The target is a virion structural protein from Rhodanobacteraceae.

Target sequence: MSFAPFNVQPVADRIRAGVAGLRLVGLAADYAAVKSLRDFTPPSVYVVLAQETFEGNPPGHGQRGEQVRTAQRGTVAVGVVIVGRNYREQAGAQLSAGMNALIGQVRGVLSGWVPDVPGARPFELQRGDLLQYDDSTALWCDVWKTQTFIGAGAQ

Starting minibinder sequence: RDRDRDRDRNKFFLLFLLFTALSELEDAEDEGEKEEAIEAAAKNIKDEVKEYGFKDYEGVDFEDFFRKYGYDLSKTPEELFDDLMDYKRRQ

Backbone model:
Amino acid sequence: MSFAPFNVQPVADRIRAGVAGLRLVGLAADYAAVKSLRDFTPPSVYVVLAQETFEGNPPGHGQRGEQVRTAQRGTVAVGVVIVGRNYREQAGAQLSAGMNALIGQVRGVLSGWVPDVPGARPFELQRGDLLQYDDSTALWCDVWKTQTFIGAGAQ
Amino acid sequence: RDRDRDRDRNKFFLLFLLFTALSELEDAEDEGEKEEAIEAAAKNIKDEVKEYGFKDYEGVDFEDFFRKYGYDLSKTPEELFDDLMDYKRRQ
Repeated sequence: MSFAPFNVQPVADRIRAGVAGLRLVGLAADYAAVKSLRDFTPPSVYVVLAQETFEGNPPGHGQRGEQVRTAQRGTVAVGVVIVGRNYREQAGAQLSAGMNALIGQVRGVLSGWVPDVPGARPFELQRGDLLQYDDSTALWCDVWKTQTFIGAGAQ
Repeated sequence: RDRDRDRDRNKFFLLFLLFTALSELEDAEDEGEKEEAIEAAAKNIKDEVKEYGFKDYEGVDFEDFFRKYGYDLSKTPEELFDDLMDYKRRQ
């Protein structure tokens, strides 16, 4: 157990190892630095910790000023931004077959996978949607849920 | 336009933040959970805007924004971003 935020590096490492042909697998700072669609390097993926939400512990008793031993289970939302070429063959909003295949490959390596992070549970896809696109580039985001724990545990 | 270009420069990370906030709001089961989700999402976005220096969004009341626009889960991230731009104009 640990008190640090959920470490997303193993998620990025899993994607990098399991999805061939990615030119870049980045983290939050890498994604935040991109200034226009033309500056992305498809195919690429960015892994960003979106949120942690923790459950309360059962009611307990502690004296004022005391640090009691506790453990809190948390739900972790991990965002996976997938950047692909979107060479559409017909006018319209439909993603290219190549972009759809890329999304499927990333989903294939993450679905049901248990990250090597303390307290993690199998990755479960919550939501996916298109963030933005133009005639050549599409940004897709999947939100994955897992769990984490914080606490000192038994000493 | 310069304003639109500056907005585009910051847009992708904002779109991610708005999209993930919608995911958390979707999980809310009652009015109490909705309130908690709104407060958490607004705080998260405010903190990230400050951390990454998205100056154009530092004055935005995201809590009020989500209360007014954030429960329409049929919206795309781009539509929600457009709502944010309209909200800012009304400030």

All structures here, and all verdicts on whether binding rises, falls or holds, are computed rather than measured.

Do the binder mutations D8Q and N44M disrupt association with the target? Yes, association is predicted to be disrupted. In the starting design, the binder's loop residue Asp8 only grazes target Lys35, and Asn44 in helix 3 only grazes target Ala50. With both replaced, the binder cannot be placed reliably on the target. Such faint contacts do not explain the loss, and neither mutation can be blamed alone. The starting design remains the current lead.

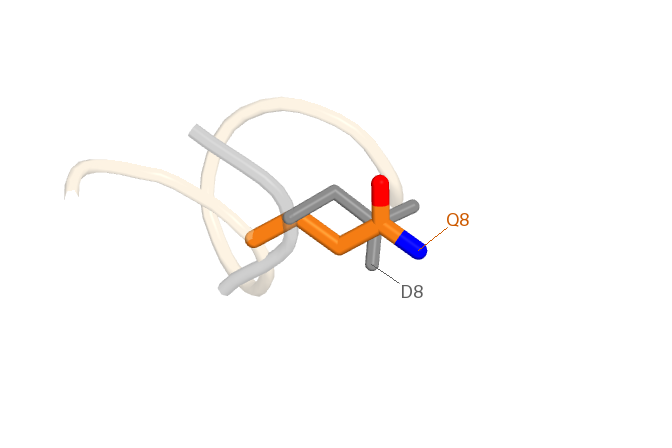
D8Q, with the old side chain in gray and the new one in orange; target residues, blue in the close-ups, are too distant to appear here. Each close-up shows one of several predicted models, with close polar atoms joined by dashes; the text goes by what most predictions agree on, which may be fewer bonds.

What is your best estimate of whether E48W strengthens, weakens or preserves binding? It strengthens binding, by this estimate. Glu48, in the binder's helix 3, has no steady partner on the target, whereas Trp48 rests against target Ala28. Binder Ser23 also gains a contact with target Arg127. The broad indole ring probably covers a nonpolar spot that a charged carboxylate suits poorly. E48W is carried forward into the current lead.

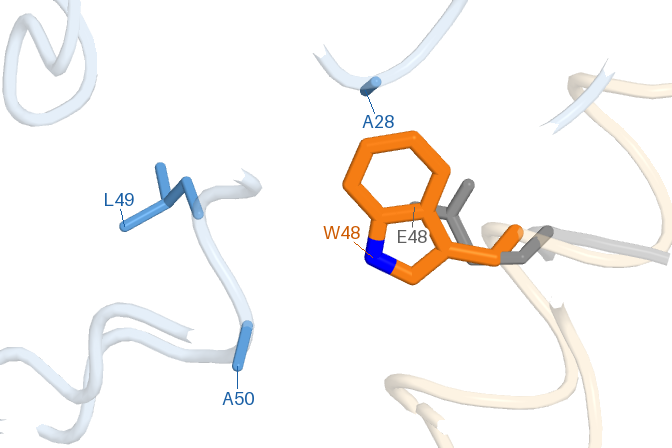
E48W, shown with target Ala28, Leu49 and Ala50.

How does Y52I change affinity for the target? It is predicted to leave affinity about the same. Tyr52, also in binder helix 3, lies against target Ala29 and Ala32, while Ile52 reaches only Ala32. This suggests that either side chain offers enough nonpolar surface here and that the Ala29 contact adds little. The current lead keeps Tyr52.

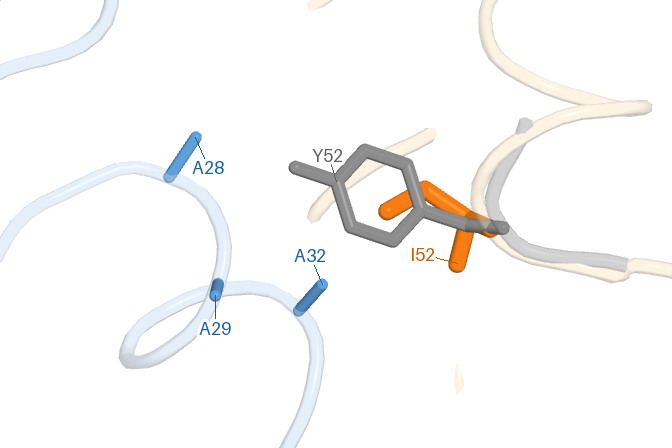
Y52I beside target Ala28, Ala29 and Ala32.

Is complex formation favoured or disfavoured by T20Y together with P77K? Strongly disfavoured, in the prediction. Binder Thr20 in helix 2 sits against target Ala50, and binder Pro77 in helix 5 against target Leu131. The mutated binder has no dependable bound arrangement. Tyrosine may be too bulky for the space threonine occupies, and lysine would bring a charge to a hydrophobic contact, but their effects cannot be separated. Neither mutation is kept.

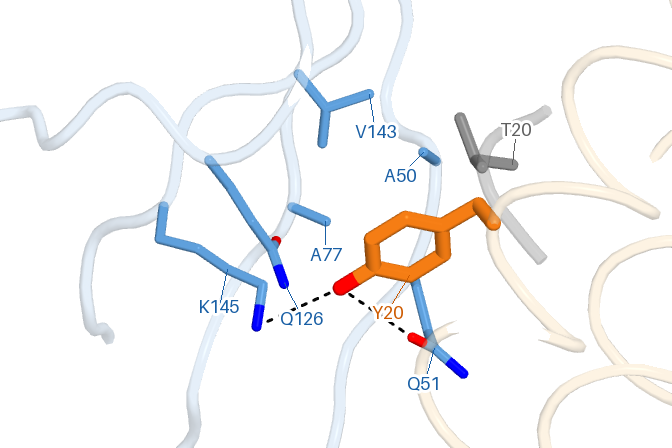
T20Y among target Ala50, Gln51, Ala77, Gln126, Val143 and Lys145.

Which bin fits the design with F12L and S23A: stronger binder, weaker binder or no change? Stronger binder, as modelled. Both positions lie in binder helix 2. Like Phe12, Leu12 makes a backbone hydrogen bond to target Tyr31 and touches target Val34, Ser36, Leu37 and Phe40, but it gives up packing against Tyr31 and Leu139. Binder Ala23 keeps serine's backbone hydrogen bond to target Gln126 and loses the contact with target Arg127.

Elsewhere, binder Asn10 gains a hydrogen bond to target Lys35, binder Leu15 meets target Leu131, and binder Trp48 meets target Val48. The smaller side chains may let the binder settle differently, though neither can take the credit alone. Both mutations join the current lead.

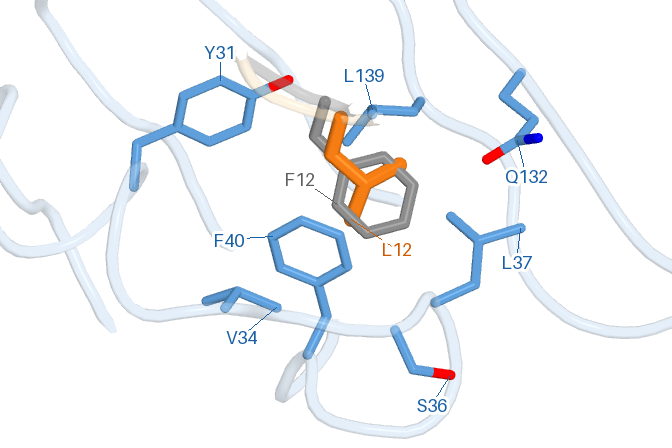
F12L, surrounded by target residues including Tyr31, Val34, Leu37, Phe40 and Leu139.

Is binding gained or reduced with F19R and P77Q? Predicted binding is greatly reduced. Phe19 in binder helix 2 spreads over target Arg127, Gly128, Asp129, Leu131, Cys141 and Val143, and binder Pro77 touches target Asp129 and Leu131. After the mutations, no trustworthy complex emerges. Arginine may be a poor fit for a partly hydrophobic patch that already holds Arg127, or losing the compact proline ring may be the problem. The current lead is unchanged.

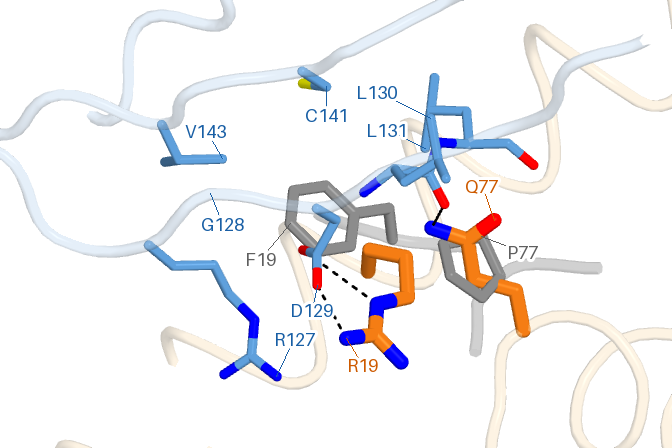
F19R and P77Q, with the target stretch from Arg127 to Leu131 as well as Cys141 and Val143.

Does L12W disrupt the binder's association with the target? Yes, a severe disruption is predicted. Binder Trp12 retains leucine's backbone hydrogen bond and packing partners, and adds packing against target Tyr31, Lys35 and Leu139. However, the hydrogen bond from binder Asn10 to target Lys35 disappears. The large ring may crowd this target loop, so touching more residues need not mean fitting better. Leu12 stays.

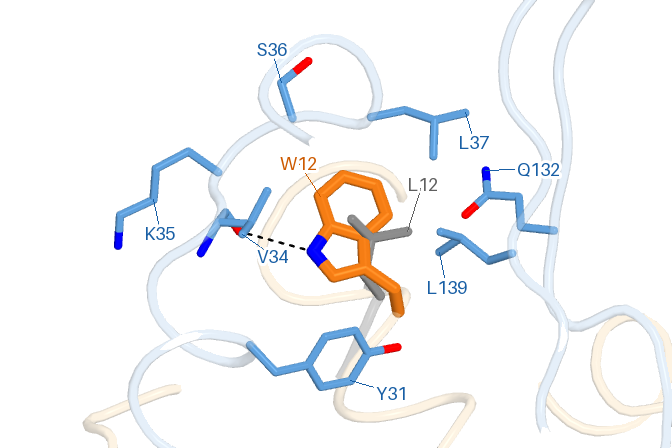
L12W near target Tyr31, Val34, Lys35, Ser36, Leu37, Gln132 and Leu139.

Would you estimate that L15M strengthens, weakens or preserves binding? It weakens binding greatly, by the computed estimate. Leu15 in binder helix 2 contacts target Leu131 and Gln132, while Met15 holds only Leu131. Binder Leu12 trades target Val34 for Gln132, binder Phe16 loses target Ala50, and binder Asn10 loses its hydrogen bond to target Lys35. Branched leucine may brace the helix in a way that flexible, unbranched methionine cannot, although both are hydrophobic. The mutation is dropped.

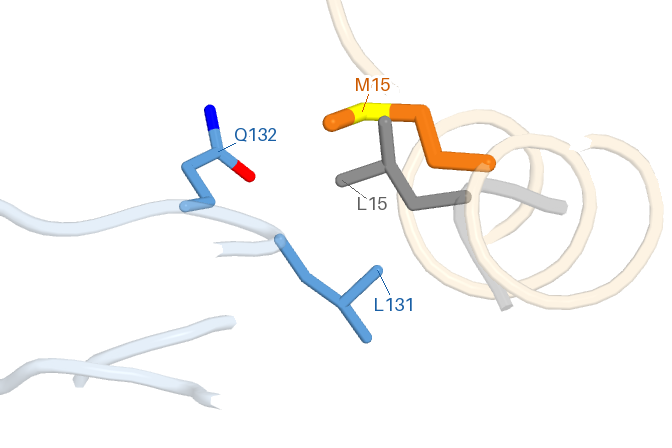
L15M next to target Leu131 and Gln132.

How do F16Y and E24H change affinity for the target? They are expected to lower it sharply. In binder helix 2, Phe16 fills a largely nonpolar site formed by target Tyr31, Val48, Ala50, Gly79, Val81 and Cys141, and Glu24 leans on target Gln51. With Tyr16 and His24, the binder's placement becomes uncertain. Burying a tyrosine hydroxyl without a hydrogen-bond partner is a plausible cost, but E24H may contribute too. Neither enters the current lead.

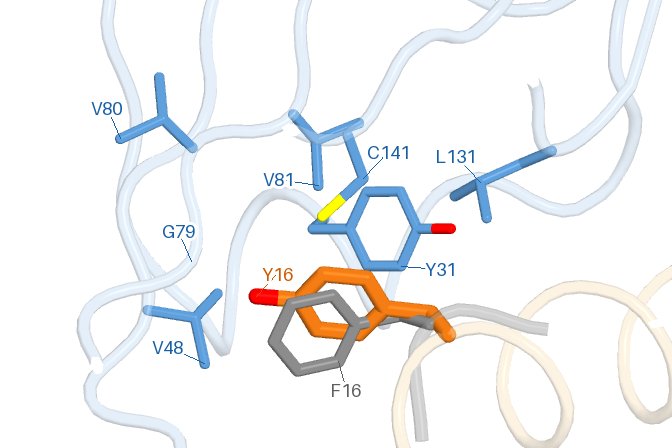
F16Y amid target residues including Tyr31, Val48, Gly79, Val81 and Cys141.

Does F19S favour or disfavour complex formation? It is predicted to favour it. Binder Ser19 gives up most of phenylalanine's broad footprint, but still touches target Asp129 and now forms a hydrogen bond to it. Binder Leu22 gains packing against target Arg127, and binder Ala23 against target Gln126. Binder Leu12 picks up target Gln132 while losing Val34 and Leu37. A small residue at position 19 may let this part of helix 2 lie closer to the target's strands. This design becomes the current lead.

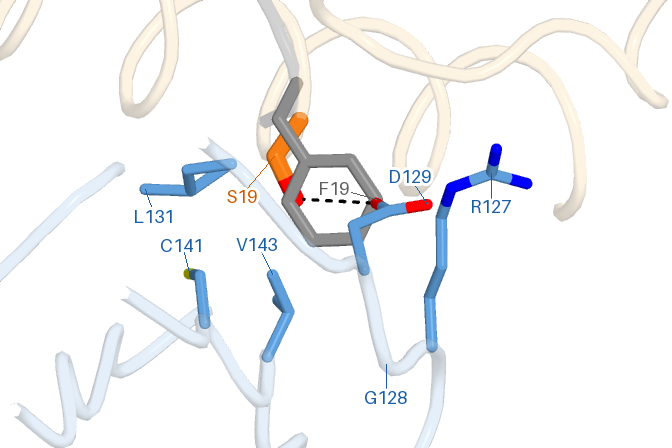
F19S facing target Arg127, Gly128, Asp129, Leu131, Cys141 and Val143.

Does the design with R9E and A23H belong under stronger binder, weaker binder or no change? A much weaker binder, by prediction. In the binder's loop, Glu9 rests against target Lys35, which Arg9 only brushes. Binder His23 still touches target Gln126 and Val143, but lacks alanine's backbone hydrogen bond to Gln126 and its contact with Arg127. Also lost are the hydrogen bonds from binder Trp48 to the backbone of target Ala50 and from the backbone of binder Leu73 to target Arg127. Histidine may wedge the surfaces apart, though its effect is not isolated from R9E. Both mutations are discarded.

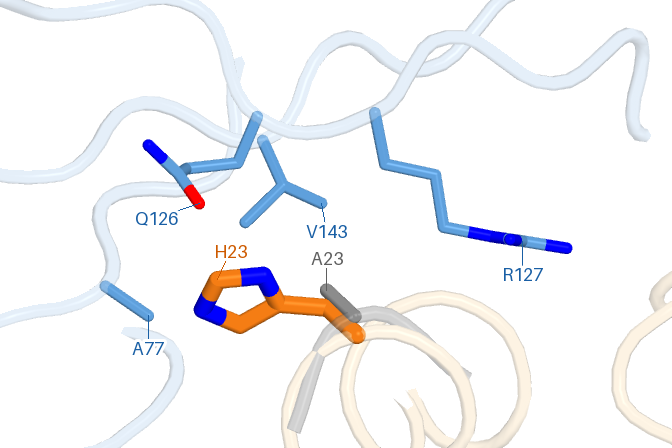
A23H with target Ala77, Gln126, Arg127 and Val143.

Is binding gained or reduced with L12V? Modelled binding is reduced by a wide margin. Binder Val12 keeps the backbone hydrogen bond to target Tyr31 and touches Tyr31 and Phe40, but misses target Ser36, Gln132 and Leu139, which leucine reaches. Binder Trp48 also loses its hydrogen bond to target Ala50. Valine seems too short where tryptophan seems too large, pointing to a site that is selective about size and shape. The current lead retains Leu12.

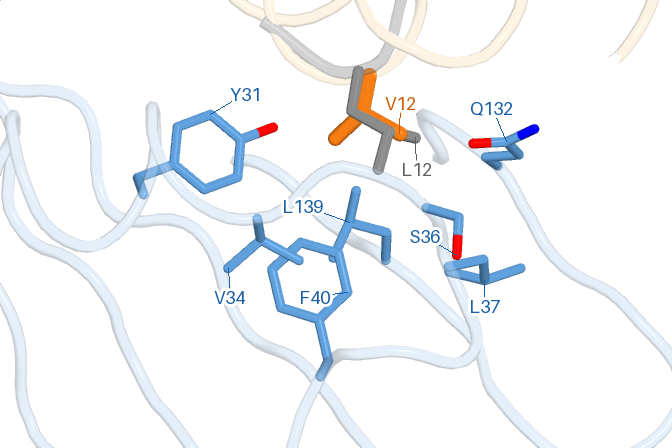
L12V, drawn with target residues including Tyr31, Ser36, Phe40, Gln132 and Leu139.

Does R9V disrupt association with the target? Yes, according to the prediction. Binder Arg9 makes only glancing contact with target Lys35, whereas Val9 lies against it and forms a hydrogen bond between the two backbones. These added contacts do not explain the poorer result. Arg9 is retained.

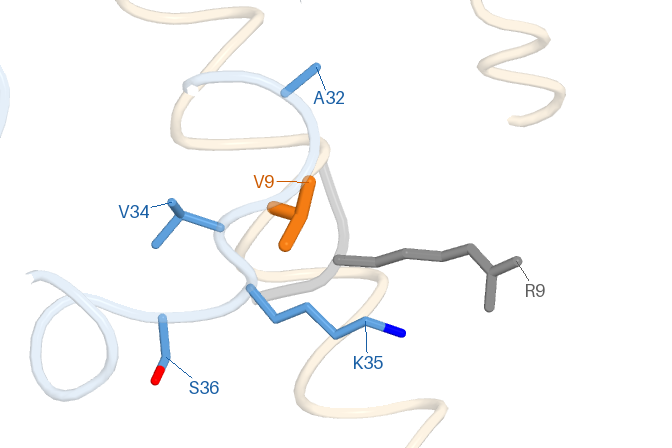
R9V alongside target Ala32, Val34, Lys35 and Ser36.

Could you estimate whether D8E with R9L strengthens, weakens or preserves binding? The pair is predicted to weaken it. Binder Asp8 and Arg9 both skim target Lys35. Their replacements engage more closely, Glu8 with target Ser36 and Leu9 with target Val34 and Lys35, while binder Trp48 loses target Ala28. Every replacement tried at position 9 increases contact with Lys35 in a poorer design, so drawing this loop toward the target may be unhelpful. The current lead stands.

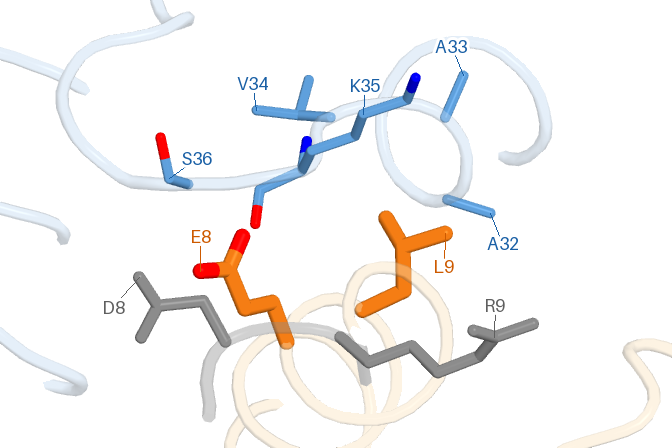
R9L and D8E by the target segment from Ala32 to Ser36.

How do S19A and T20V change affinity for the target? They probably raise it, as computed. Binder Ala19 loses serine's hydrogen bond to target Asp129 and only lightly touches that residue and target Arg127, Leu131, Cys141 and Val143. Binder Val20 sits against target Ala50 as threonine does, and binder Leu12 loses target Gln132.

The serine hydrogen bond thus appears dispensable, and small size is what the favoured replacements at position 19 share. The contacts show no clear source for the gain. Alanine's preference for helices could help, as could valine's methyl group in place of a hydroxyl beside Ala50, but neither is tested alone. Both mutations pass into the current lead.

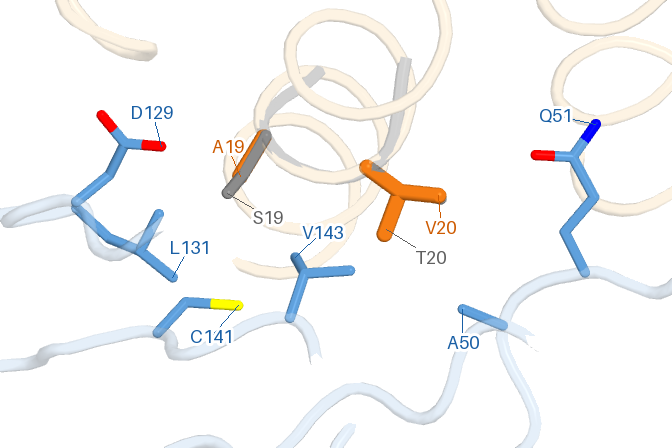
S19A and T20V opposite target Ala50, Gln51, Asp129, Leu131, Cys141 and Val143.

Is complex formation favoured or disfavoured by L15P and F16V? Disfavoured, in the model. Binder Pro15 scarcely reaches target Leu131 and loses leucine's contact with Gln132. Binder Val16 touches only target Tyr31, leaving most of phenylalanine's site vacant. Backbone hydrogen bonds from binder Ala40 to target Gln51 and from binder Leu73 to target Arg127 also vanish. Binder Arg9 gains a hydrogen bond to the backbone of target Ala32, and binder Lys11 and Val20 meet target Gln132 and Gln51 respectively, apparently without compensating. Both the lost aromatic packing and proline's tendency to distort helices could contribute. Neither mutation is kept.

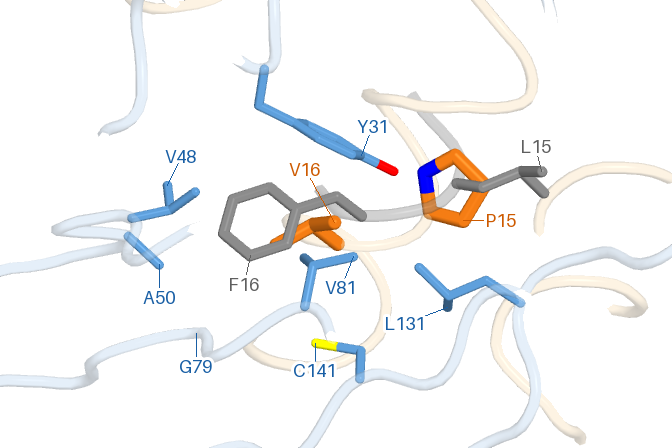
F16V and L15P with target Tyr31, Val48, Ala50, Gly79, Val81, Leu131 and Cys141.

The best design overall carries F12L, F19A (by way of serine), T20V, S23A and E48W. It is predicted to bind far better than the starting design, and its interface is modelled with confidence.

Final sequence: RDRDRDRDRNKLFLLFLLAVALAELEDAEDEGEKEEAIEAAAKNIKDWVKEYGFKDYEGVDFEDFFRKYGYDLSKTPEELFDDLMDYKRRQ

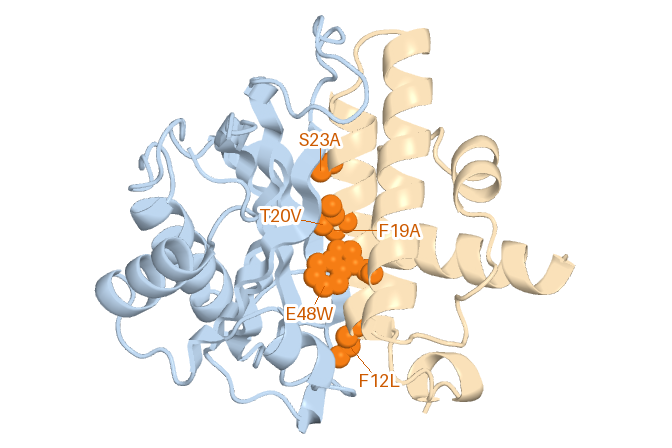
The whole final complex, with the target in pale blue, the binder in pale orange and the side chains that differ from the start as orange spheres.

The predictions favour a binder whose helix 2 presents a nonpolar face with carefully graded side-chain sizes. Binder Phe16 fills the site around target Val48, Val81 and Cys141, while binder Phe13, never varied, covers target Tyr31 and Ala32. Leucine suits binder positions 12 and 15. Further along, where the helix crosses the target's strands, compact residues are preferred: alanine at 19 and 23 and valine at 20, each adopted as part of a pair. In helix 3, tryptophan is favoured at 48, where it touches target Ala28 and Val48 and forms a hydrogen bond to the Ala50 backbone, and position 52 accepts tyrosine or isoleucine. Around this core, binder Glu26 and Asp27 form salt bridges with target Arg127 and Lys145, the backbones of binder Leu73 and Lys75 form hydrogen bonds to target Arg127, and binder Pro77 rests on target Asp129 and Leu131, though none of these is tested alone.

The predictions argue most directly against tryptophan or valine at binder position 12, methionine at 15 and valine at 9. Paired mutations also suggest avoiding bulky residues at 19, 20 and 23, proline at 15, and replacement of Phe16 or Pro77. Against this target, they favour side chains that fit the available space over those that simply touch the most residues.